This target asks a binder to solve two chemical problems at once. The site on the catalytic subunit of molybdopterin synthase, from a Rickettsiales bacterium, offers broad greasy surfaces, notably W123 and W134 on its strands and M56 and L58 on a helix. Around them lies a crowd of positive charge, including K41, K55, K67 and K119, with the acidic E51 and E136 close by. A good partner has to cover the first and answer the second. The target may be one domain of a longer protein, and its sequence is this: MKIYIQKKKIDFPEKLKEFSSLNKFSGSINLFLGKVRNKSKYGLVNFIEIENYKKMSLSQITNIALKAVKKWTLDDILVIHRYGKIAAGEDIVLILVASKHRKAGLDAIKFVINWLKIKATFWKKEITTNGEFWVEQSSDDLQIMRR

The binder is a 94-residue helical miniprotein. In the starting model, M31, I45, M49 and F53 cover the tryptophans, while D17 and E21 form salt bridges with K67 and K119. This is the first template: DDPEVPEFDDENMKKLDLLFEVAWKFKAKMMKKIKKKPNAKVKDIPKIMKKFFKIIDKGLKKAEKQTIEEFEESLEEIYEELVELVEELDEILQ

Predicted structure:
């Protein structure tokens, strides 16, 4: 298991190739790539700015990744989450899950995605054509977490 | 390259679960308040955010040193500090 909290861009093709090679006997690799949308309710998005406390963010993501590995008996997990100023169209987060069979991997990656989106304590600001706005988590995402 | 984190045994995971549940609830509460107000005070939001992180860092340090029982008591202090932070946010958003 590897967890990275980083400002720099994610080289996801190389990370996927490496991860698949390290888990060549897994029956399933599942990938989620979170990207900066160019539109929001505030207008056209030029950048987002993600603020975090790295020690806190690393602890949070490691804790949830360990829970996912334990709950679904995963073969491996990789999480890379960016912070700082990120342009529209760029990658924010990469999640890779290796599992024996696809159902465990699909369920596990959904669990990690939902946790990061709702419960991670990143502070997100959108830099738009209409100004800068601090954004909250979606109410739809909160309903998903309660299922 | 990774920052130092608490050891991840079952007791440490329980303490972290307690802390992060409190942390996300207060962060969500503060973000709902920010959304409801015009961005007239955007310059002061980073101050609130930095205080939030400092309070949670105190919780992380206590979790590293304390038993689950001791930490549950310390979490009450963390909770009160976060309540005070929400009150400071309310004053900023007036």
């Amino acid at each position: 298991m590897k967890i990275y909290i980083q400002k720099k861009k994610i080289d996801f093709p190389e990370k996927l190739k490496e991860f698949s090679s390290l888990n060549k006997f897994s029956g399933s690799i599942n990938l989620f790539l979170g990207k900066v949308r160019n539109k929001s309710k505030y207008g056209l998005v030029n950048f987002i700015e993600i603020e975090n406390y790295k020690k806190m963010s690393l602890s949070q993501i490691t804790n949830i990744a360990l829970k996912a590995v334990k709950k679904w008996t995963l073969d491996d997990i990789l999480v890379i989450h960016r912070y700082g100023k990120i342009a529209a169209g760029e990658d924010i987060v990469l999640i890779l899950v290796a599992s024996k069979h696809r159902k465990a991997g699909l369920d596990a990656i959904k669990f990690v995605i939902n946790w990061l989106k709702i419960k991670a304590t990143f502070w997100k600001k959108e830099i738009t054509t209409n100004g800068e706005f601090w954004v909250e988590q979606s109410s739809d995402d909160l309903q998903i977490m309660r299922r | 390259d990774d920052p130092e984190v608490p050891e991840f045994d079952d007791e440490n995971m329980k303490k972290l679960d307690l802390l992060f549940e409190v942390a996300w609830k207060f962060k969500a509460k503060m973000m709902k308040k920010i959304k409801k107000k015009p961005n007239a005070k955007v310059k002061d939001i980073p101050k609130i955010m930095k205080k939030f992180f400092k309070i949670i860092d105190k919780g992380l340090k206590k979790a590293e040193k304390q038993t689950i029982e001791e930490f549950e008591e310390s979490l009450e202090e963390i909770y009160e500090e976060l309540v005070e932070l929400v009150e400071e946010l309310d004053e900023i958003l007036q």

Nothing here was measured: the structures and the binding effects are all computational predictions, and whether any of these designs binds in reality is unknown. Each variant below is compared with the template, meaning the best design so far.

Problem: Identify the impact of F20L + M31E on the predicted binding strength of this binder. Both positions lie on helix 1.

Solution: Predicted binding strength decreases by a large margin, so the template stays as it is. In the template, F20 rests against the target's S59 and Q60, and M31 covers W123, W134 and E136. In the variant, neither new side chain can be placed with confidence. A likely factor is that E31 brings negative charge to a spot lined by tryptophans and the equally negative E136, but the two mutations come together, so their shares cannot be separated.

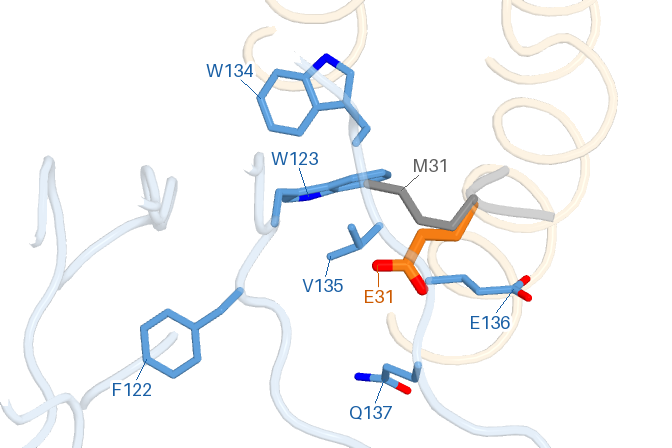
Close-up of M31E, with the old side chain in gray, the new one in orange and the target's F122, W123, W134, V135, E136 and Q137 in blue. In every panel, a dashed line is a polar contact in that particular model; some don't hold up in repeat predictions, and the text doesn't count them.

Problem: True or false: F53M strengthens predicted binding to the target. F53 is on helix 2.

Solution: False; binding is predicted to get weaker, and the template is kept. F53 touches E51, N52, Y53, M56 and W123 on the target. M53 keeps Y53, M56 and W123 but loses E51 and N52, and nearby P46 and M49 each give up a contact too. Since this mutation stands alone, the loss belongs to it. Probably the slim methionine cannot replace the broad, flat face of a phenylalanine ring.

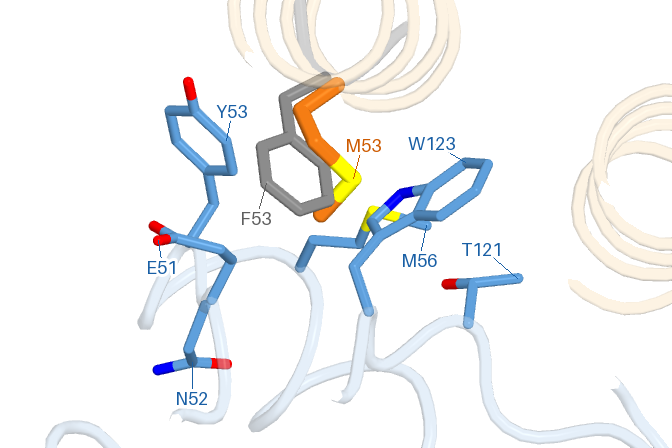
Close-up of F53M with the target's E51, N52, Y53, M56, T121 and W123.

Problem: Is the F20V + K27Q + P38Q variant predicted to be worse at binding than the template? Positions 20 and 27 are on helix 1, and 38 is in the loop that follows it.

Solution: No, it is predicted to be better, and all three mutations enter the template. V20 trades S59 for W115 while holding Q60. K27 already lies against W123 and hydrogen-bonds to the backbone of F122; Q27 keeps both and adds T121 and a hydrogen bond to W123. P38 has no steady contact, whereas Q38 hydrogen-bonds to Y42 and to the backbone of W134 and lies against F133 and W134. One plausible reason is that glutamine's side chain can hydrogen-bond and proline's cannot. The gain belongs to the set, not to any one member.

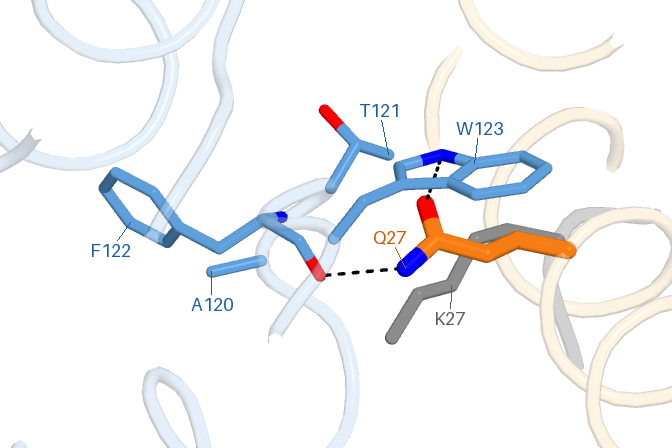
Close-up of K27Q with the target's A120, T121, F122 and W123.

Problem: Suppose M49I were present. Would this binder be predicted to become a poorer binder of the target? M49 is on helix 2.

Solution: No, a better one, and I49 joins the template. The contacts do not explain why: methionine and isoleucine both lie against E51, W123 and W134. Isoleucine is the stiffer side chain, so it may give up less freedom on binding, though that is only a guess. The mutation is alone, so the predicted gain is its own.

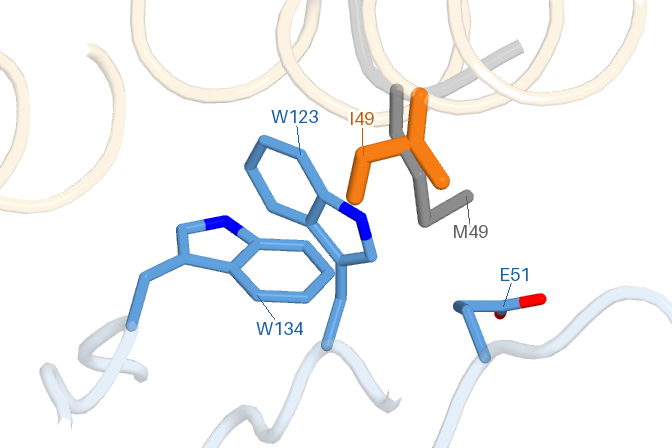
Close-up of M49I with the target's E51, W123 and W134.

Problem: Identify the impact of Q27I on the predicted binding strength. The template now carries Q27, on helix 1.

Solution: Predicted binding strength drops sharply, and Q27 stays. Glutamine touches T121 and W123 and makes two hydrogen bonds, one to W123 and one to the backbone of F122. I27 still touches the same two residues, but both hydrogen bonds are gone. The likely reason is that isoleucine's side chain has nothing to hydrogen-bond with, so a polar spot on the target goes unanswered.

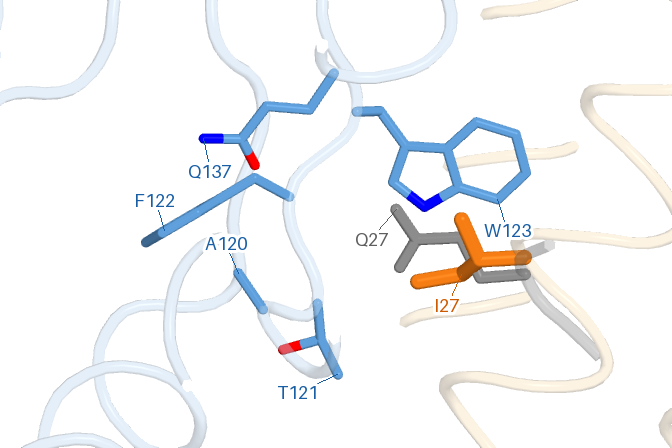
Close-up of Q27I with the target's A120, T121, F122, W123 and Q137.

Problem: True or false: P3I + D17N strengthens predicted binding to the target. P3 is in the leading loop and D17 is on helix 1.

Solution: False; binding is predicted to get much weaker, and the template is unchanged. I3 leaves Y4 and settles against K54 and L58 instead. N17 keeps the hydrogen bond to N63 but loses the salt bridge with K67, and the neighboring M13 lets go of K67 as well. Asparagine is neutral, so it cannot pair with a lysine's charge, which probably contributes. How much P3I adds is not known.

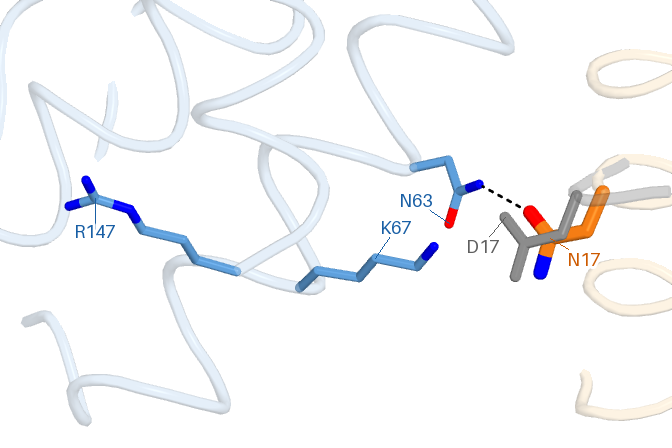
Close-up of D17N with the target's N63, K67 and R147.

Problem: Is the P3W + L16N + L60I variant predicted to be worse at binding than the template? These positions fall in the leading loop, helix 1 and helix 2.

Solution: Yes, far worse, so none of the three is kept. W3 actually gains neighbors, touching K2, I3, Y4 and L58 where P3 touches only Y4. I60 keeps the contacts of L60, with Y53, K55 and M56. L16, however, lies against M56, S59 and N63, and N16 is left with a single hydrogen bond to S59. Putting a polar side chain where a greasy one was buried against M56 may be the costly step, but the variant does not isolate it.

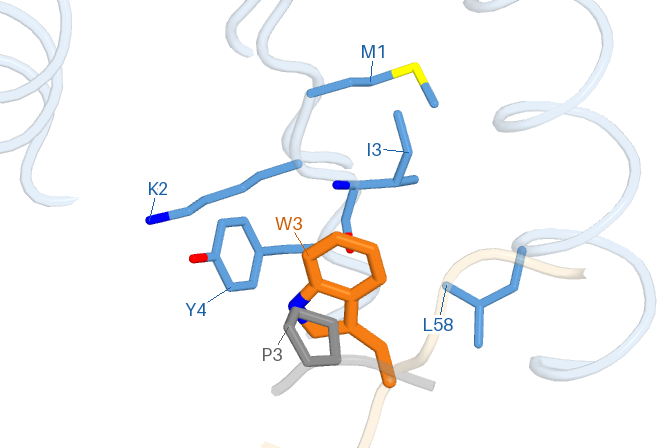
Close-up of P3W with the target's M1, K2, I3, Y4 and L58.

Problem: Suppose L60Y were present. Would this binder be predicted to become a poorer binder of the target? L60 is on helix 2.

Solution: Yes, a much poorer one, and L60 remains. Leucine touches Y53, K55 and M56. Y60 holds only M56 of these, and turns to S59, which it both touches and hydrogen-bonds. Meanwhile P6 and F8 lose S59, and M13 loses K67. Tyrosine is considerably larger than leucine, so it may be crowding its neighbors. The mutation is alone, and its new hydrogen bond does not rescue the prediction.

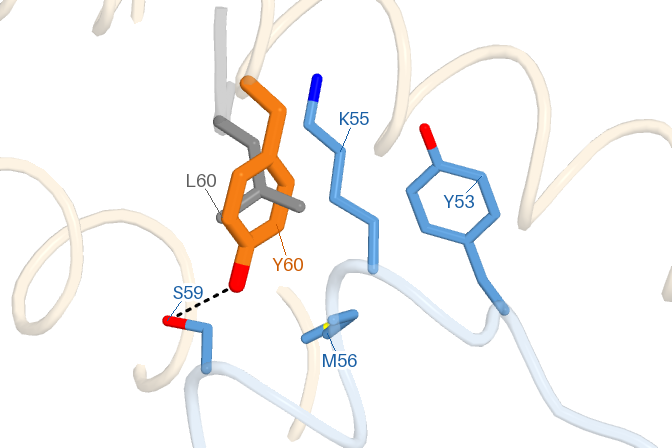
Close-up of L60Y with the target's Y53, K55, M56 and S59.

Problem: Identify the impact of E21K + Q38K on the predicted binding strength. E21 is on helix 1 and Q38 is in the loop after it.

Solution: Predicted binding strength falls by a large margin, and the template stands. E21 forms a salt bridge with K119, while Q38 lies against F133 and hydrogen-bonds to the backbone of W134. Neither replacement lysine finds a steady contact. At position 21 the charge is reversed, so attraction to K119 likely becomes repulsion. The two mutations arrive together, so the blame stays shared.

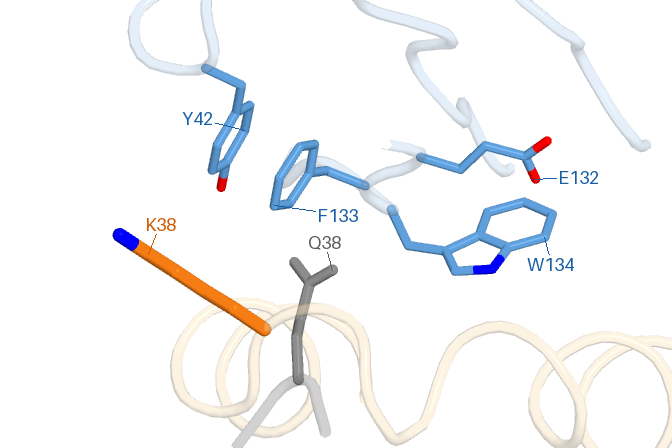
Close-up of Q38K with the target's Y42, E132, F133 and W134.

Problem: True or false: V20F + W24Y + Q27K strengthens predicted binding to the target. All three positions are on helix 1.

Solution: False; predicted binding is essentially unchanged, and the template is kept. F20 loses W115 but gains M56 and S59 beside Q60. Y24 holds K119, as W24 does, and adds I118. K27 still touches T121 and W123, without the hydrogen bonds of Q27. Gains and losses may simply offset one another. As a group the three are tolerated, which says little about any one of them.

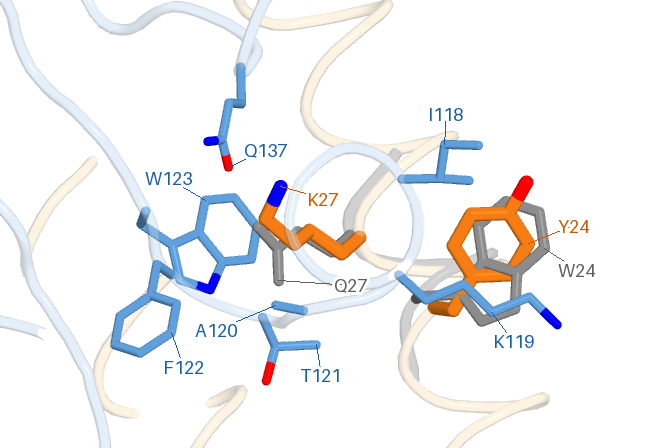
Close-up of Q27K and W24Y with the target's I118, K119, A120, T121, F122, W123 and Q137.

Problem: Is the E21W + K35R variant predicted to be worse at binding than the template? Both positions are on helix 1.

Solution: Yes, worse, and neither mutation is adopted. R35 behaves just like K35: it keeps the salt bridge with E136 and still sits near the like-charged K41. The visible change is at 21, where the salt bridge with K119 gives way to a marginal touch from W21. Tryptophan carries no charge to pair with a lysine, which probably matters here, though K35R cannot be fully cleared.

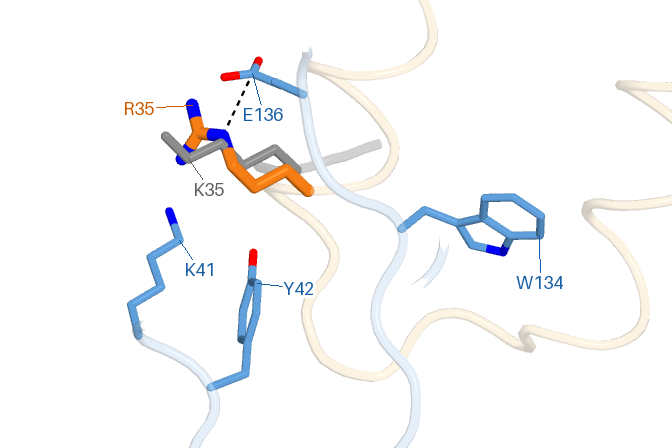
Close-up of K35R with the target's K41, Y42, W134 and E136.

Problem: Suppose F8L + P46M were present. Would this binder be predicted to become a poorer binder of the target? Position 8 is in the leading loop and 46 is on helix 2.

Solution: No, a better one, and both mutations enter the template. L8 keeps T62, N63 and L66 and gives up only S59. P46 touches W134 alone; M46 holds W134 and reaches E51 too. In the leading loop, D1 now forms a salt bridge with K8, and P3 adds K2. Methionine's longer, more flexible chain probably explains the extra reach at 46, but the gain is shared by the pair.

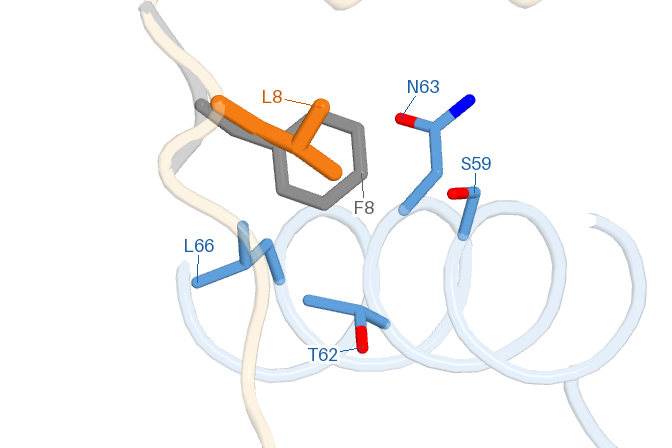
Close-up of F8L with the target's S59, T62, N63 and L66.

Problem: Identify the impact of W24L + F52Y on the predicted binding strength. W24 is on helix 1 and F52 on helix 2.

Solution: Predicted binding strength drops sharply, and the template holds. L24 keeps K119 and even adds T121, while Y52 keeps W123 but loses T121. Around them, E21 loses its salt bridge with K119 and V20 loses W115. Leucine lacks the broad aromatic surface that tryptophan and tyrosine share, which may be why W24Y is tolerated in company earlier and W24L is not. F52Y could still be part of the cause.

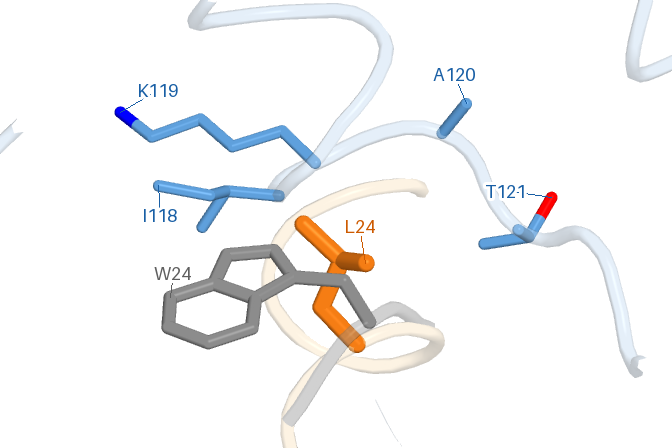
Close-up of W24L with the target's I118, K119, A120 and T121.

Problem: True or false: P3E + V20F strengthens predicted binding to the target. P3 is in the leading loop and V20 is on helix 1.

Solution: False; binding is predicted to get weaker, and the template does not change. P3 rests on K2 and Y4, but E3 only grazes I3 and Y4. F20 again swaps W115 for M56 and S59, while L16 loses those same two residues. D57 gains a salt bridge with K55, which is not enough to compensate. A charged glutamate is probably a poor substitute for proline in packing against Y4, though V20F may also contribute.

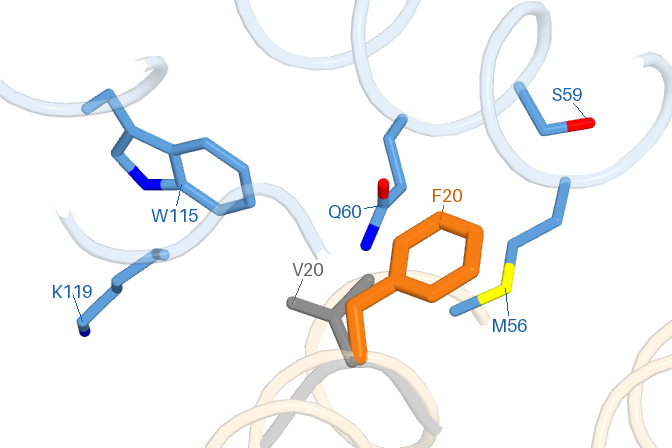
Close-up of V20F with the target's M56, S59, Q60, W115 and K119.

Problem: Is the P6L + M13I + I45V variant predicted to be worse at binding than the template? The positions lie in the leading loop, helix 1 and helix 2.

Solution: Yes, worse, and all three are set aside. L6 keeps L58 but exchanges T62 for S59. V45 still touches W134, as I45 does. M13 lies against N63, L66 and K67, whereas I13 loses L66 and only skims the other two. Isoleucine's shorter reach may account for that, but the three mutations are not separated.

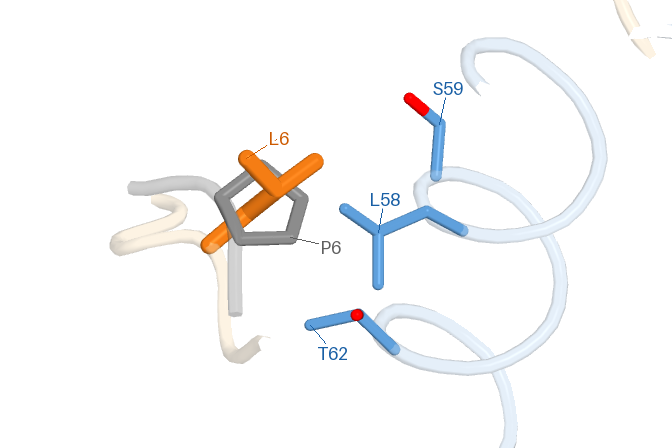
Close-up of P6L with the target's L58, S59 and T62.

Problem: Suppose P6S + M31W + F52I were present. Would this binder be predicted to become a poorer binder of the target? Positions 6, 31 and 52 lie in the leading loop, helix 1 and helix 2.

Solution: Yes, a far poorer one, and the template survives. There, P6 touches L58 and T62, M31 covers W123, W134, V135 and E136, and F52 rests on T121 and W123. None of the three replacements can be placed reliably, so there are no new contacts to interpret. Tryptophan is much bulkier than methionine and may not fit at 31, but any of the three could be responsible.

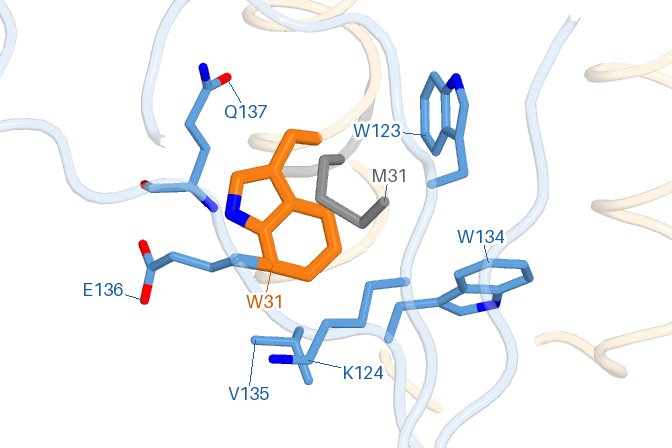
Close-up of M31W with the target's W123, K124, W134, V135, E136 and Q137.

The overall best is therefore the template formed when F8L + P46M joined F20V, K27Q, P38Q and M49I. It is predicted to bind far better than the starting design, and its modelled interface is confident. Its sequence is this: DDPEVPELDDENMKKLDLLVEVAWKFQAKMMKKIKKKQNAKVKDIMKIIKKFFKIIDKGLKKAEKQTIEEFEESLEEIYEELVELVEELDEILQ

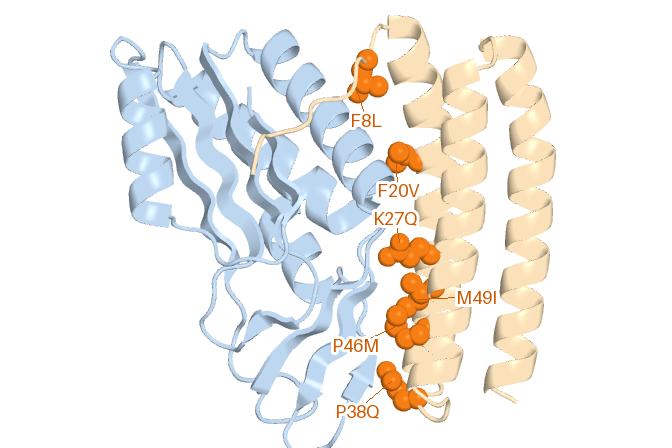
The whole final complex, with the target in pale blue, the binder in pale orange, and the side chains that differ from the start as orange spheres.

What does this target want from a binder? The predictions favor a greasy core over W123 and W134, built from M31, I45, M46, I49, F52 and F53. The best-supported choices there are isoleucine at 49 and an aromatic ring at 53, since each was tested alone. At 31, methionine outlasts both glutamate and tryptophan, though each came with other mutations.

Along the target's helix, L60 fits against Y53, K55 and M56, and tyrosine alone is costly there. L16 and M13 also appear to suit their places as flexible or greasy side chains, with less certainty. Position 27 wants a polar side chain: glutamine serves well, lysine is tolerated in company, and isoleucine alone is heavily penalized. Q38 looks useful for its hydrogen bond to the backbone of W134.

Toward the lysines, the predictions favor acids: D17 facing K67 and E21 facing K119. Every variant that removes either charge ranks lower, though always alongside another mutation. Position 24 seems to prefer an aromatic side chain, and position 20 leaves the choice between valine and phenylalanine open. P3 is best left alone on present evidence, since isoleucine, tryptophan and glutamate all appear in losing combinations.

What to avoid, then, is added positive charge facing K119, a greasy side chain where 27 makes its hydrogen bonds, and extra bulk at 60. More contacts do not guarantee a better prediction, either: W3 gains several in a variant that fares far worse, and I49 gains none in one that fares better.